# Mutations in a minibinder against ribosomal RNA large subunit methyltransferase H

The target was ribosomal RNA large subunit methyltransferase H from Chlamydiota.

Target sequence: MVKIKFITLGKTKTTCLETALQEYTKRLHPLATIEWVFHKNLKELERVLKGLPSFIALDSQGFSCNSLQFASLIQKEMRERGPRLTLVIGGDLGLSEAIKKECSLLLSLSPLTFTHQMTRLILLEQLYRAFEINKGSPYHK

Starting binder sequence: GNDPAAPFKNPEFKKLLAEQEKKFDKMSREELNQELAVLRRYQDESDEFMAAFLPVFIESVEKRLQ

Predicted complex (target, then binder):
Amino acid sequence: MVKIKFITLGKTKTTCLETALQEYTKRLHPLATIEWVFHKNLKELERVLKGLPSFIALDSQGFSCNSLQFASLIQKEMRERGPRLTLVIGGDLGLSEAIKKECSLLLSLSPLTFTHQMTRLILLEQLYRAFEINKGSPYHK
Amino acid sequence: GNDPAAPFKNPEFKKLLAEQEKKFDKMSREELNQELAVLRRYQDESDEFMAAFLPVFIESVEKRLQ
């Protein structure tokens, strides 16, 4: 079972998208467990990241990928580093250059960052889609 | 709930949409075209939950592109 940790700036979760987030979390449960970690500021986030062996950073300056490319990159990361994924979402100001230099992959889901609430939904759906692609499911058309 | 449209009736969703539109307002035309391409790809691949949200965001981007 894969362990997925999302580390993000922001406050506690929103209720308006909670049902959709829970649905994708439930769909992932046979394959992966999800942990959300929230930090209030960039300094604290960067302190935590310096202690990690690897992480994928999501930032608008990252490599722009489609769903097939994202699935391939996720699979490669797990193959090289074990069944653990740590994904980091910066705030509206983006991640520091030091963090971008230290991440194992710097990826972009769009030219600009969605709101934190939208980013969480999109990322969780895209991660679910990546697992479905990698197992050959018809979920991805 | 079971109603895919229920999130659109929630006042918090209206605030979420307004926040997202402020980000769209800051995008160049090239960035908006790239965003639209991403959103349309999601629309083509969408499930029930994503299909409830995508038309609103696609329309918002298209409006800004005129």

All structures and binding outcomes described here were computed predictions, with no measurements behind them.

## Phe57Trp

Phe57, in the binder's fourth helix, lay against target Met118. With tryptophan there, the variant ranked about the same, and the starting design remained the template for further mutations. The larger ring also reached target Phe114, but binder Lys23 lost its salt bridge to target Asp92, possibly offsetting that gain.

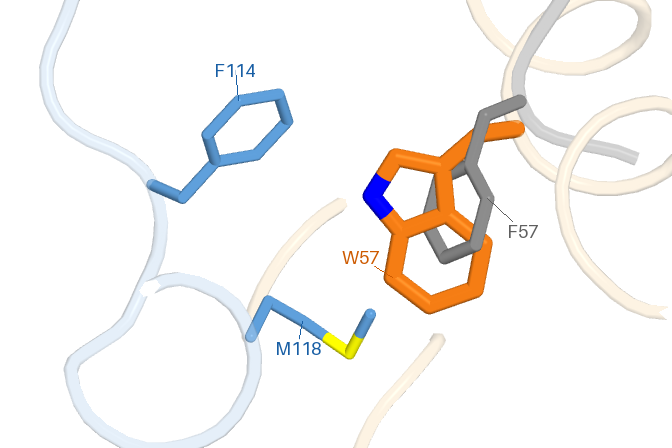
Phe57Trp beside target Phe114 and Met118, with the old side chain gray, the new one orange and target residues blue. Here and below, any dashes link polar atoms that lie close in one sampled model; the discussion ignores those that don't recur across predictions.

## Gln20Arg

Arginine replaced Gln20 of the binder's second helix, which touched target Phe114 and Thr115 and hydrogen-bonded to the Thr115 backbone. The ranking hardly moved, and the template was retained. Arg20 bonded instead to the backbone of target Thr113 and touched Thr115 and Met118, suggesting an exchange of comparable interactions.

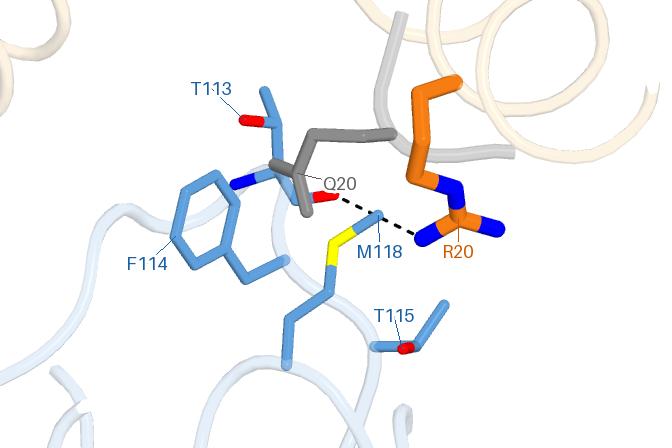
Gln20Arg with target Thr113, Phe114, Thr115 and Met118.

## Phe49Tyr

Binder Phe49, resting on target Ala20, Glu23 and Tyr24 from the fourth helix, became tyrosine. This variant ranked better and became the template. The ring kept the same neighbors, while binder Phe8 gained contacts with target Leu17 and Leu121. The hydroxyl may have suited this partly polar surface, although it formed no hydrogen bond to the target in this model.

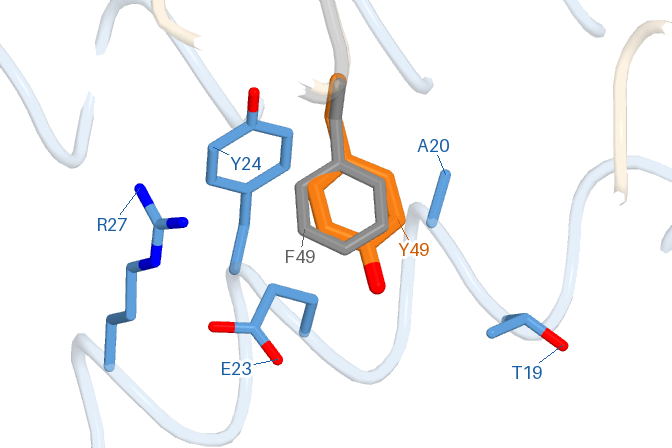
Phe49Tyr near target Ala20, Glu23, Tyr24 and Arg27.

## Tyr49Leu

The new Tyr49, on that same target patch, was changed to leucine. The result ranked worse, so tyrosine stayed. Leu49 touched target Glu23 and Tyr24 but no longer Ala20, and binder Phe8 lost its recent contacts. An aromatic ring probably covered this stretch of target helix more fully than a smaller, branched side chain.

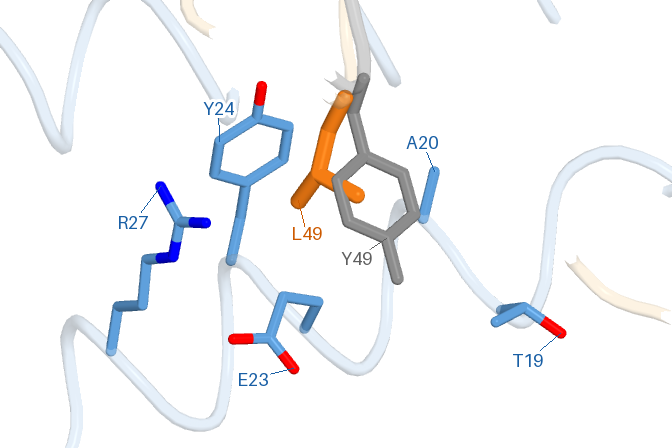
Tyr49Leu near target Ala20, Glu23, Tyr24 and Arg27.

## Val38Glu

In the binder's third helix, Val38 contacted Ser110 and Pro111 of a target loop. Glutamate at this position ranked better and was carried forward. It touched target Pro111 and Leu112, while binder Glu35 and Leu39 also met Leu112, and Glu35 now bonded to the backbone of target Thr113. The helix may thus have settled more favorably along the loop.

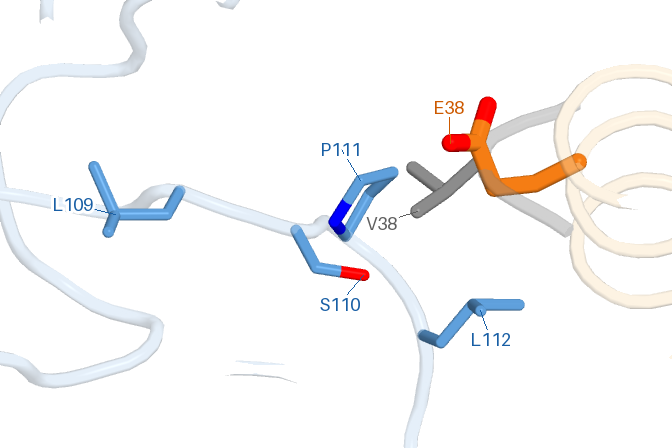
Val38Glu alongside target Leu109, Ser110, Pro111 and Leu112.

## Asp47Leu

Asp47, in a binder loop, hydrogen-bonded to target Tyr24 and Tyr139 and formed a salt bridge with Arg27. Its mutation to leucine ranked worse and was dropped. Leu47 contacted target Tyr24, Glu125 and Tyr128, with a backbone hydrogen bond to Glu125. These contacts apparently could not replace the polar network around the carboxylate.

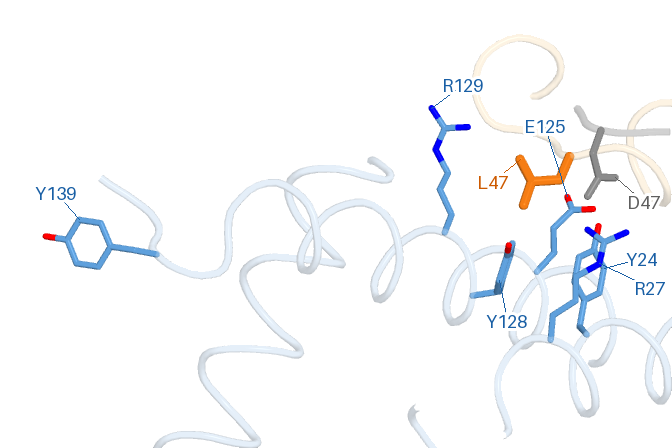
Asp47Leu among target Tyr24, Arg27, Glu125, Tyr128 and Tyr139.

## Tyr42Gly

Glycine replaced Tyr42 of the binder's third helix, which lay against target Ile122 and Glu125 and hydrogen-bonded to the latter. The variant ranked far worse and was discarded. It could not be placed reliably on the target. Removing the ring and hydroxyl probably cost an anchor, and glycine's flexibility may also have weakened the helix.

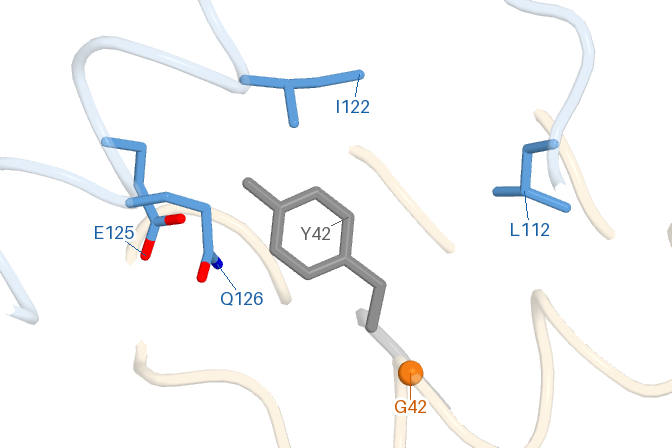
Tyr42Gly with target Leu112, Ile122, Glu125 and Gln126.

## Glu35Val

Glu35, also in the binder's third helix, touched target Leu112 and Thr113 and hydrogen-bonded to the Thr113 backbone. A valine variant ranked worse, leaving the template unchanged. Val35 kept only the Leu112 contact. Its short, nonpolar side chain could not supply the hydrogen bond, a likely reason for the decline.

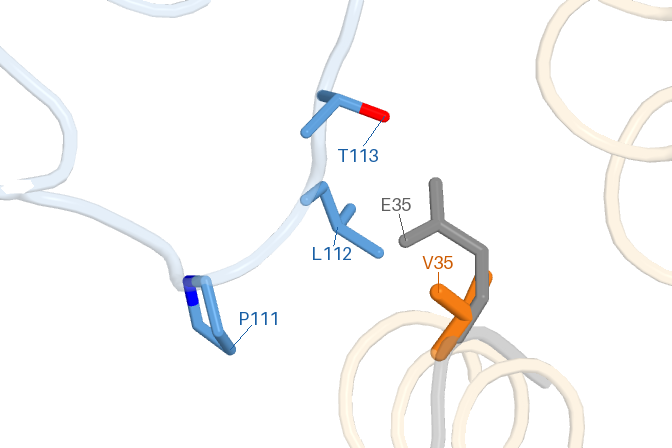
Glu35Val beside target Pro111, Leu112 and Thr113.

## Glu38Gln

Binder Glu38, adjoining target Pro111 and Leu112, was exchanged for glutamine, which is similar in size but neutral. The mutation ranked worse and was not kept. Gln38 touched only Pro111, and the backbone of binder Asp44 lost its hydrogen bond to target Lys141. The negative charge seemed to matter, although Glu38 had shown no salt bridge to the target.

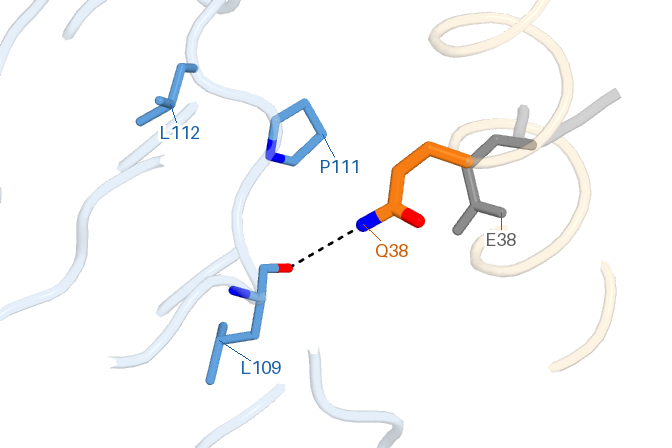
Glu38Gln beside target Leu109, Pro111 and Leu112.

## Asp47Trp

Tryptophan took the place of binder Asp47, the partner of target Tyr24, Arg27 and Tyr139. Aspartate was retained, as this variant ranked far worse. Trp47 left all three partners, resting on target Tyr128 and Arg129 and bonding through its backbone to Glu125. As with leucine, the polar network was gone, and the extra bulk may have disturbed the fit further.

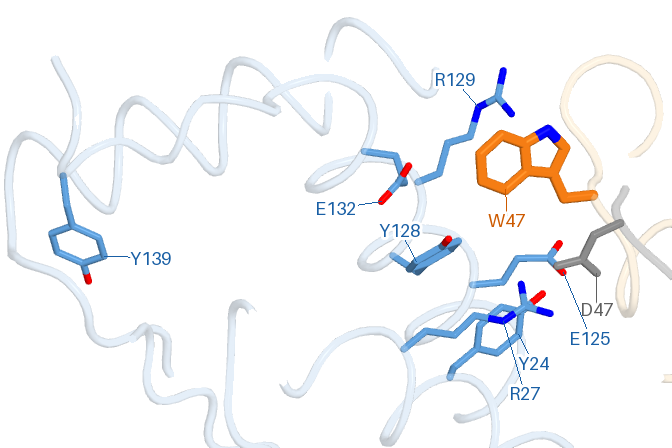
Asp47Trp among target Tyr24, Arg27, Glu125, Tyr128, Arg129 and Tyr139.

## Leu16Asp

Leu16, in the binder's second helix, contacted target Cys16, Leu17, Gln117 and Met118. With aspartate substituted, the design ranked better and became the template. Asp16 stayed against target Cys16 and Gln117 and gained a hydrogen bond to Thr115, while binder Phe13 picked up target Leu17. The new bond plausibly outweighed the lost nonpolar contact, which Phe13 partly made up.

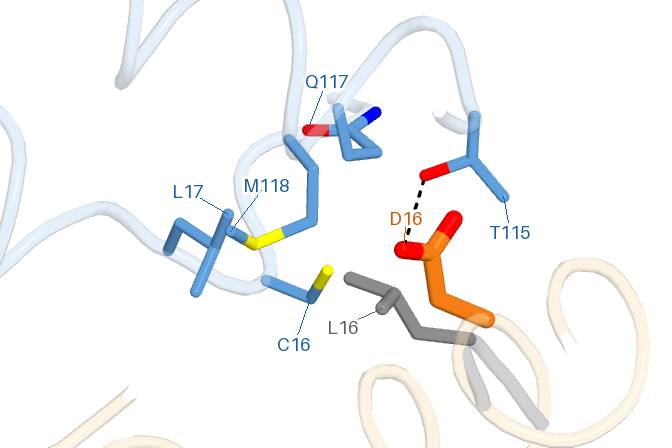
Leu16Asp with target Cys16, Leu17, Thr115, Gln117 and Met118.

## Glu35Arg

Binder Glu35, which lay against target Leu112 and bonded to the Thr113 backbone, was mutated to arginine. This charge reversal ranked far worse and was rejected. No dependable arrangement of the complex emerged. Arginine's side chain is bulkier and donates rather than accepts hydrogen bonds, so it probably could not engage the loop as glutamate had.

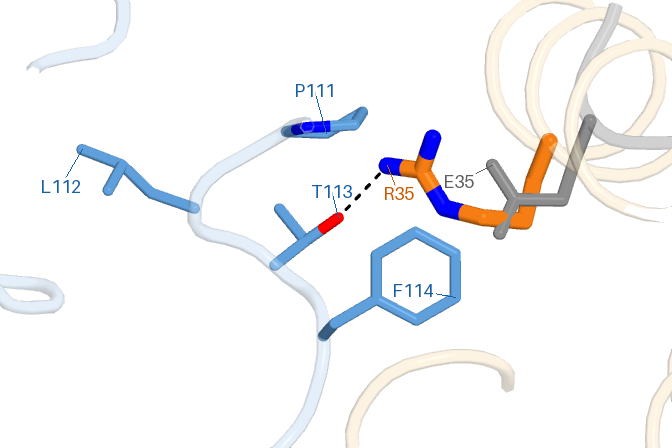
Glu35Arg near target Pro111, Leu112, Thr113 and Phe114.

## Glu35Ser

Serine was next substituted for the same binder glutamate facing target Leu112 and Thr113. It too ranked far worse, and Glu35 remained. Ser35 made no consistent contact with the target, and binder Tyr42 lost its hydrogen bond to target Glu125. Polarity alone appeared insufficient without the length to reach the loop.

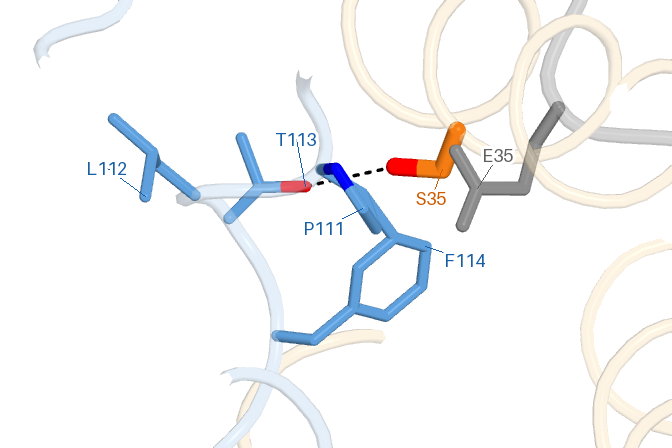
Glu35Ser near target Pro111, Leu112, Thr113 and Phe114.

## Glu19Lys

Glu19 of the binder's second helix touched target Thr115 and sat near the similarly charged Asp92. A lysine variant ranked level with the template and was not adopted. Lys19 removed the close pairing of negative charges but only grazed Thr115, and binder Glu45 lost its salt bridge to target Arg129. These effects may have cancelled.

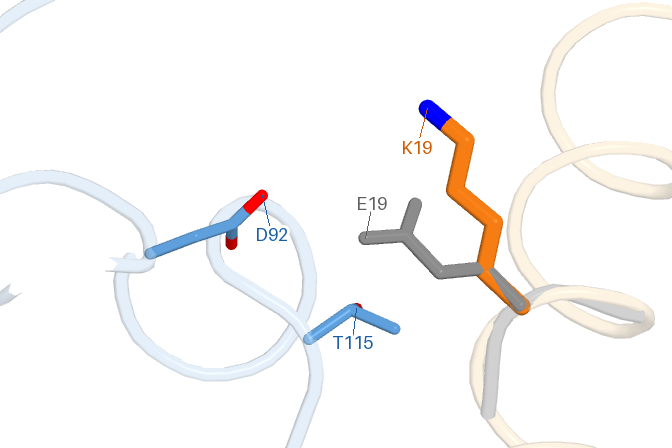
Glu19Lys with target Asp92 and Thr115.

## Ser46Gln

Binder loop residue Ser46, in marginal contact with target Arg129 and Lys141, became glutamine. The variant ranked far worse, so serine was kept. Gln46 hydrogen-bonded to Arg129, but the salt bridge from binder Glu45 to that arginine disappeared, as did the contact between binder Lys23 and target Thr113. The longer side chain may have displaced a more valuable interaction than it supplied.

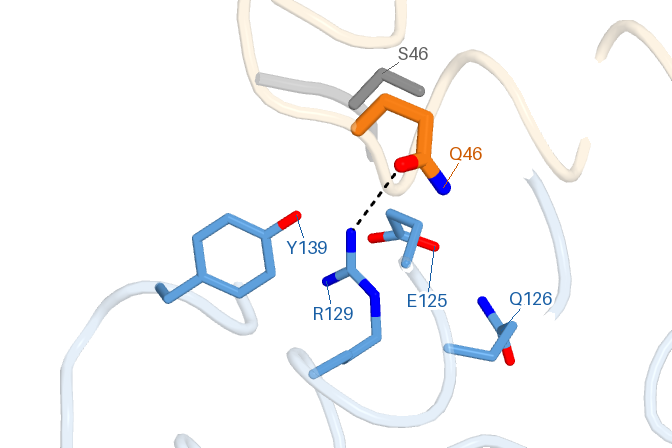
Ser46Gln among target Glu125, Gln126, Arg129 and Tyr139.

## Glu38Met

Methionine replaced binder Glu38 next to target Pro111 and Leu112. The change ranked far worse and was set aside. Met38 touched the same residues, so its own contacts did not explain the result, although binder Asp16 lost its hydrogen bond to target Thr115. Together with valine and glutamine, methionine pointed to a preference for negative charge here.

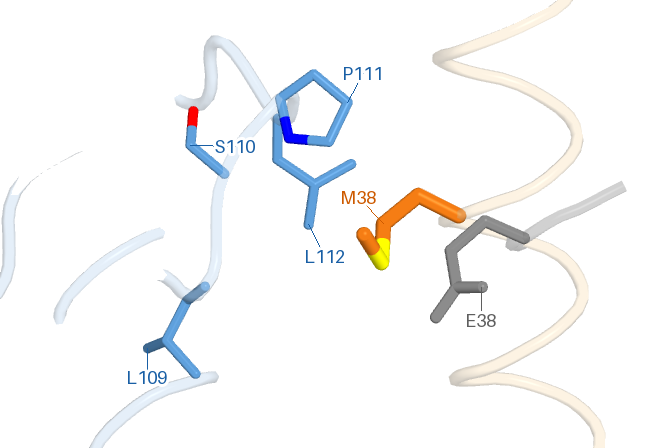
Glu38Met alongside target Leu109, Ser110, Pro111 and Leu112.

## Phe49Tyr, Val38Glu and Leu16Asp combined

The best design carried these three mutations. It ranked far better than the starting binder, and its interface was predicted with confidence.

Final binder sequence: GNDPAAPFKNPEFKKDLAEQEKKFDKMSREELNQELAELRRYQDESDEYMAAFLPVFIESVEKRLQ

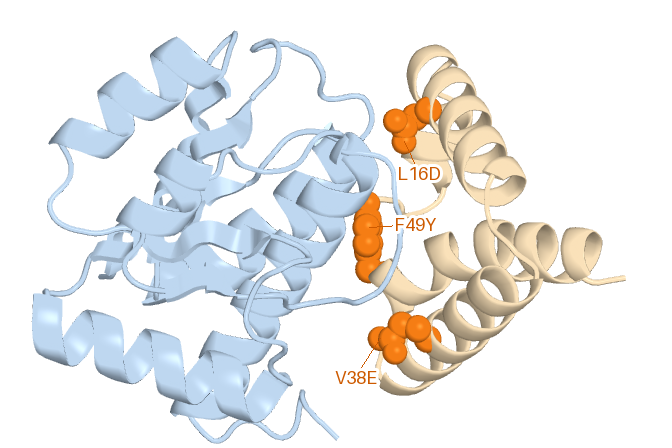
The final complex, with the target pale blue, the binder pale orange and the side chains of binder Asp16, Glu38 and Tyr49 as orange spheres.

## What the predictions favored

The predictions favored acidic side chains at four binder positions. Asp47 joined target Tyr24, Arg27 and Tyr139, Glu35 reached the backbone of target Thr113, Asp16 bonded to target Thr115, and Glu38 lay against target Pro111 and Leu112. Of these, only Asp47 formed a salt bridge with the target, so reach and hydrogen bonding probably mattered alongside charge.

Tyrosines were favored at binder position 42, against target Ile122 and Glu125, and at position 49, where the final model showed a hydrogen bond to the backbone of target Ala20. Binder Phe13, Met50, Phe53 and Phe57 together covered target Leu17, Met118 and Leu121, although only Phe57 was varied. Binder positions 19, 20 and 57 each tolerated the one substitution tried, without benefit.

The changes to avoid in the binder, according to the predictions, were hydrophobic replacements for Asp47, short or positive side chains at 35, neutral ones at 38, loss of the rings at 42 and 49, and enlargement of Ser46 to glutamine.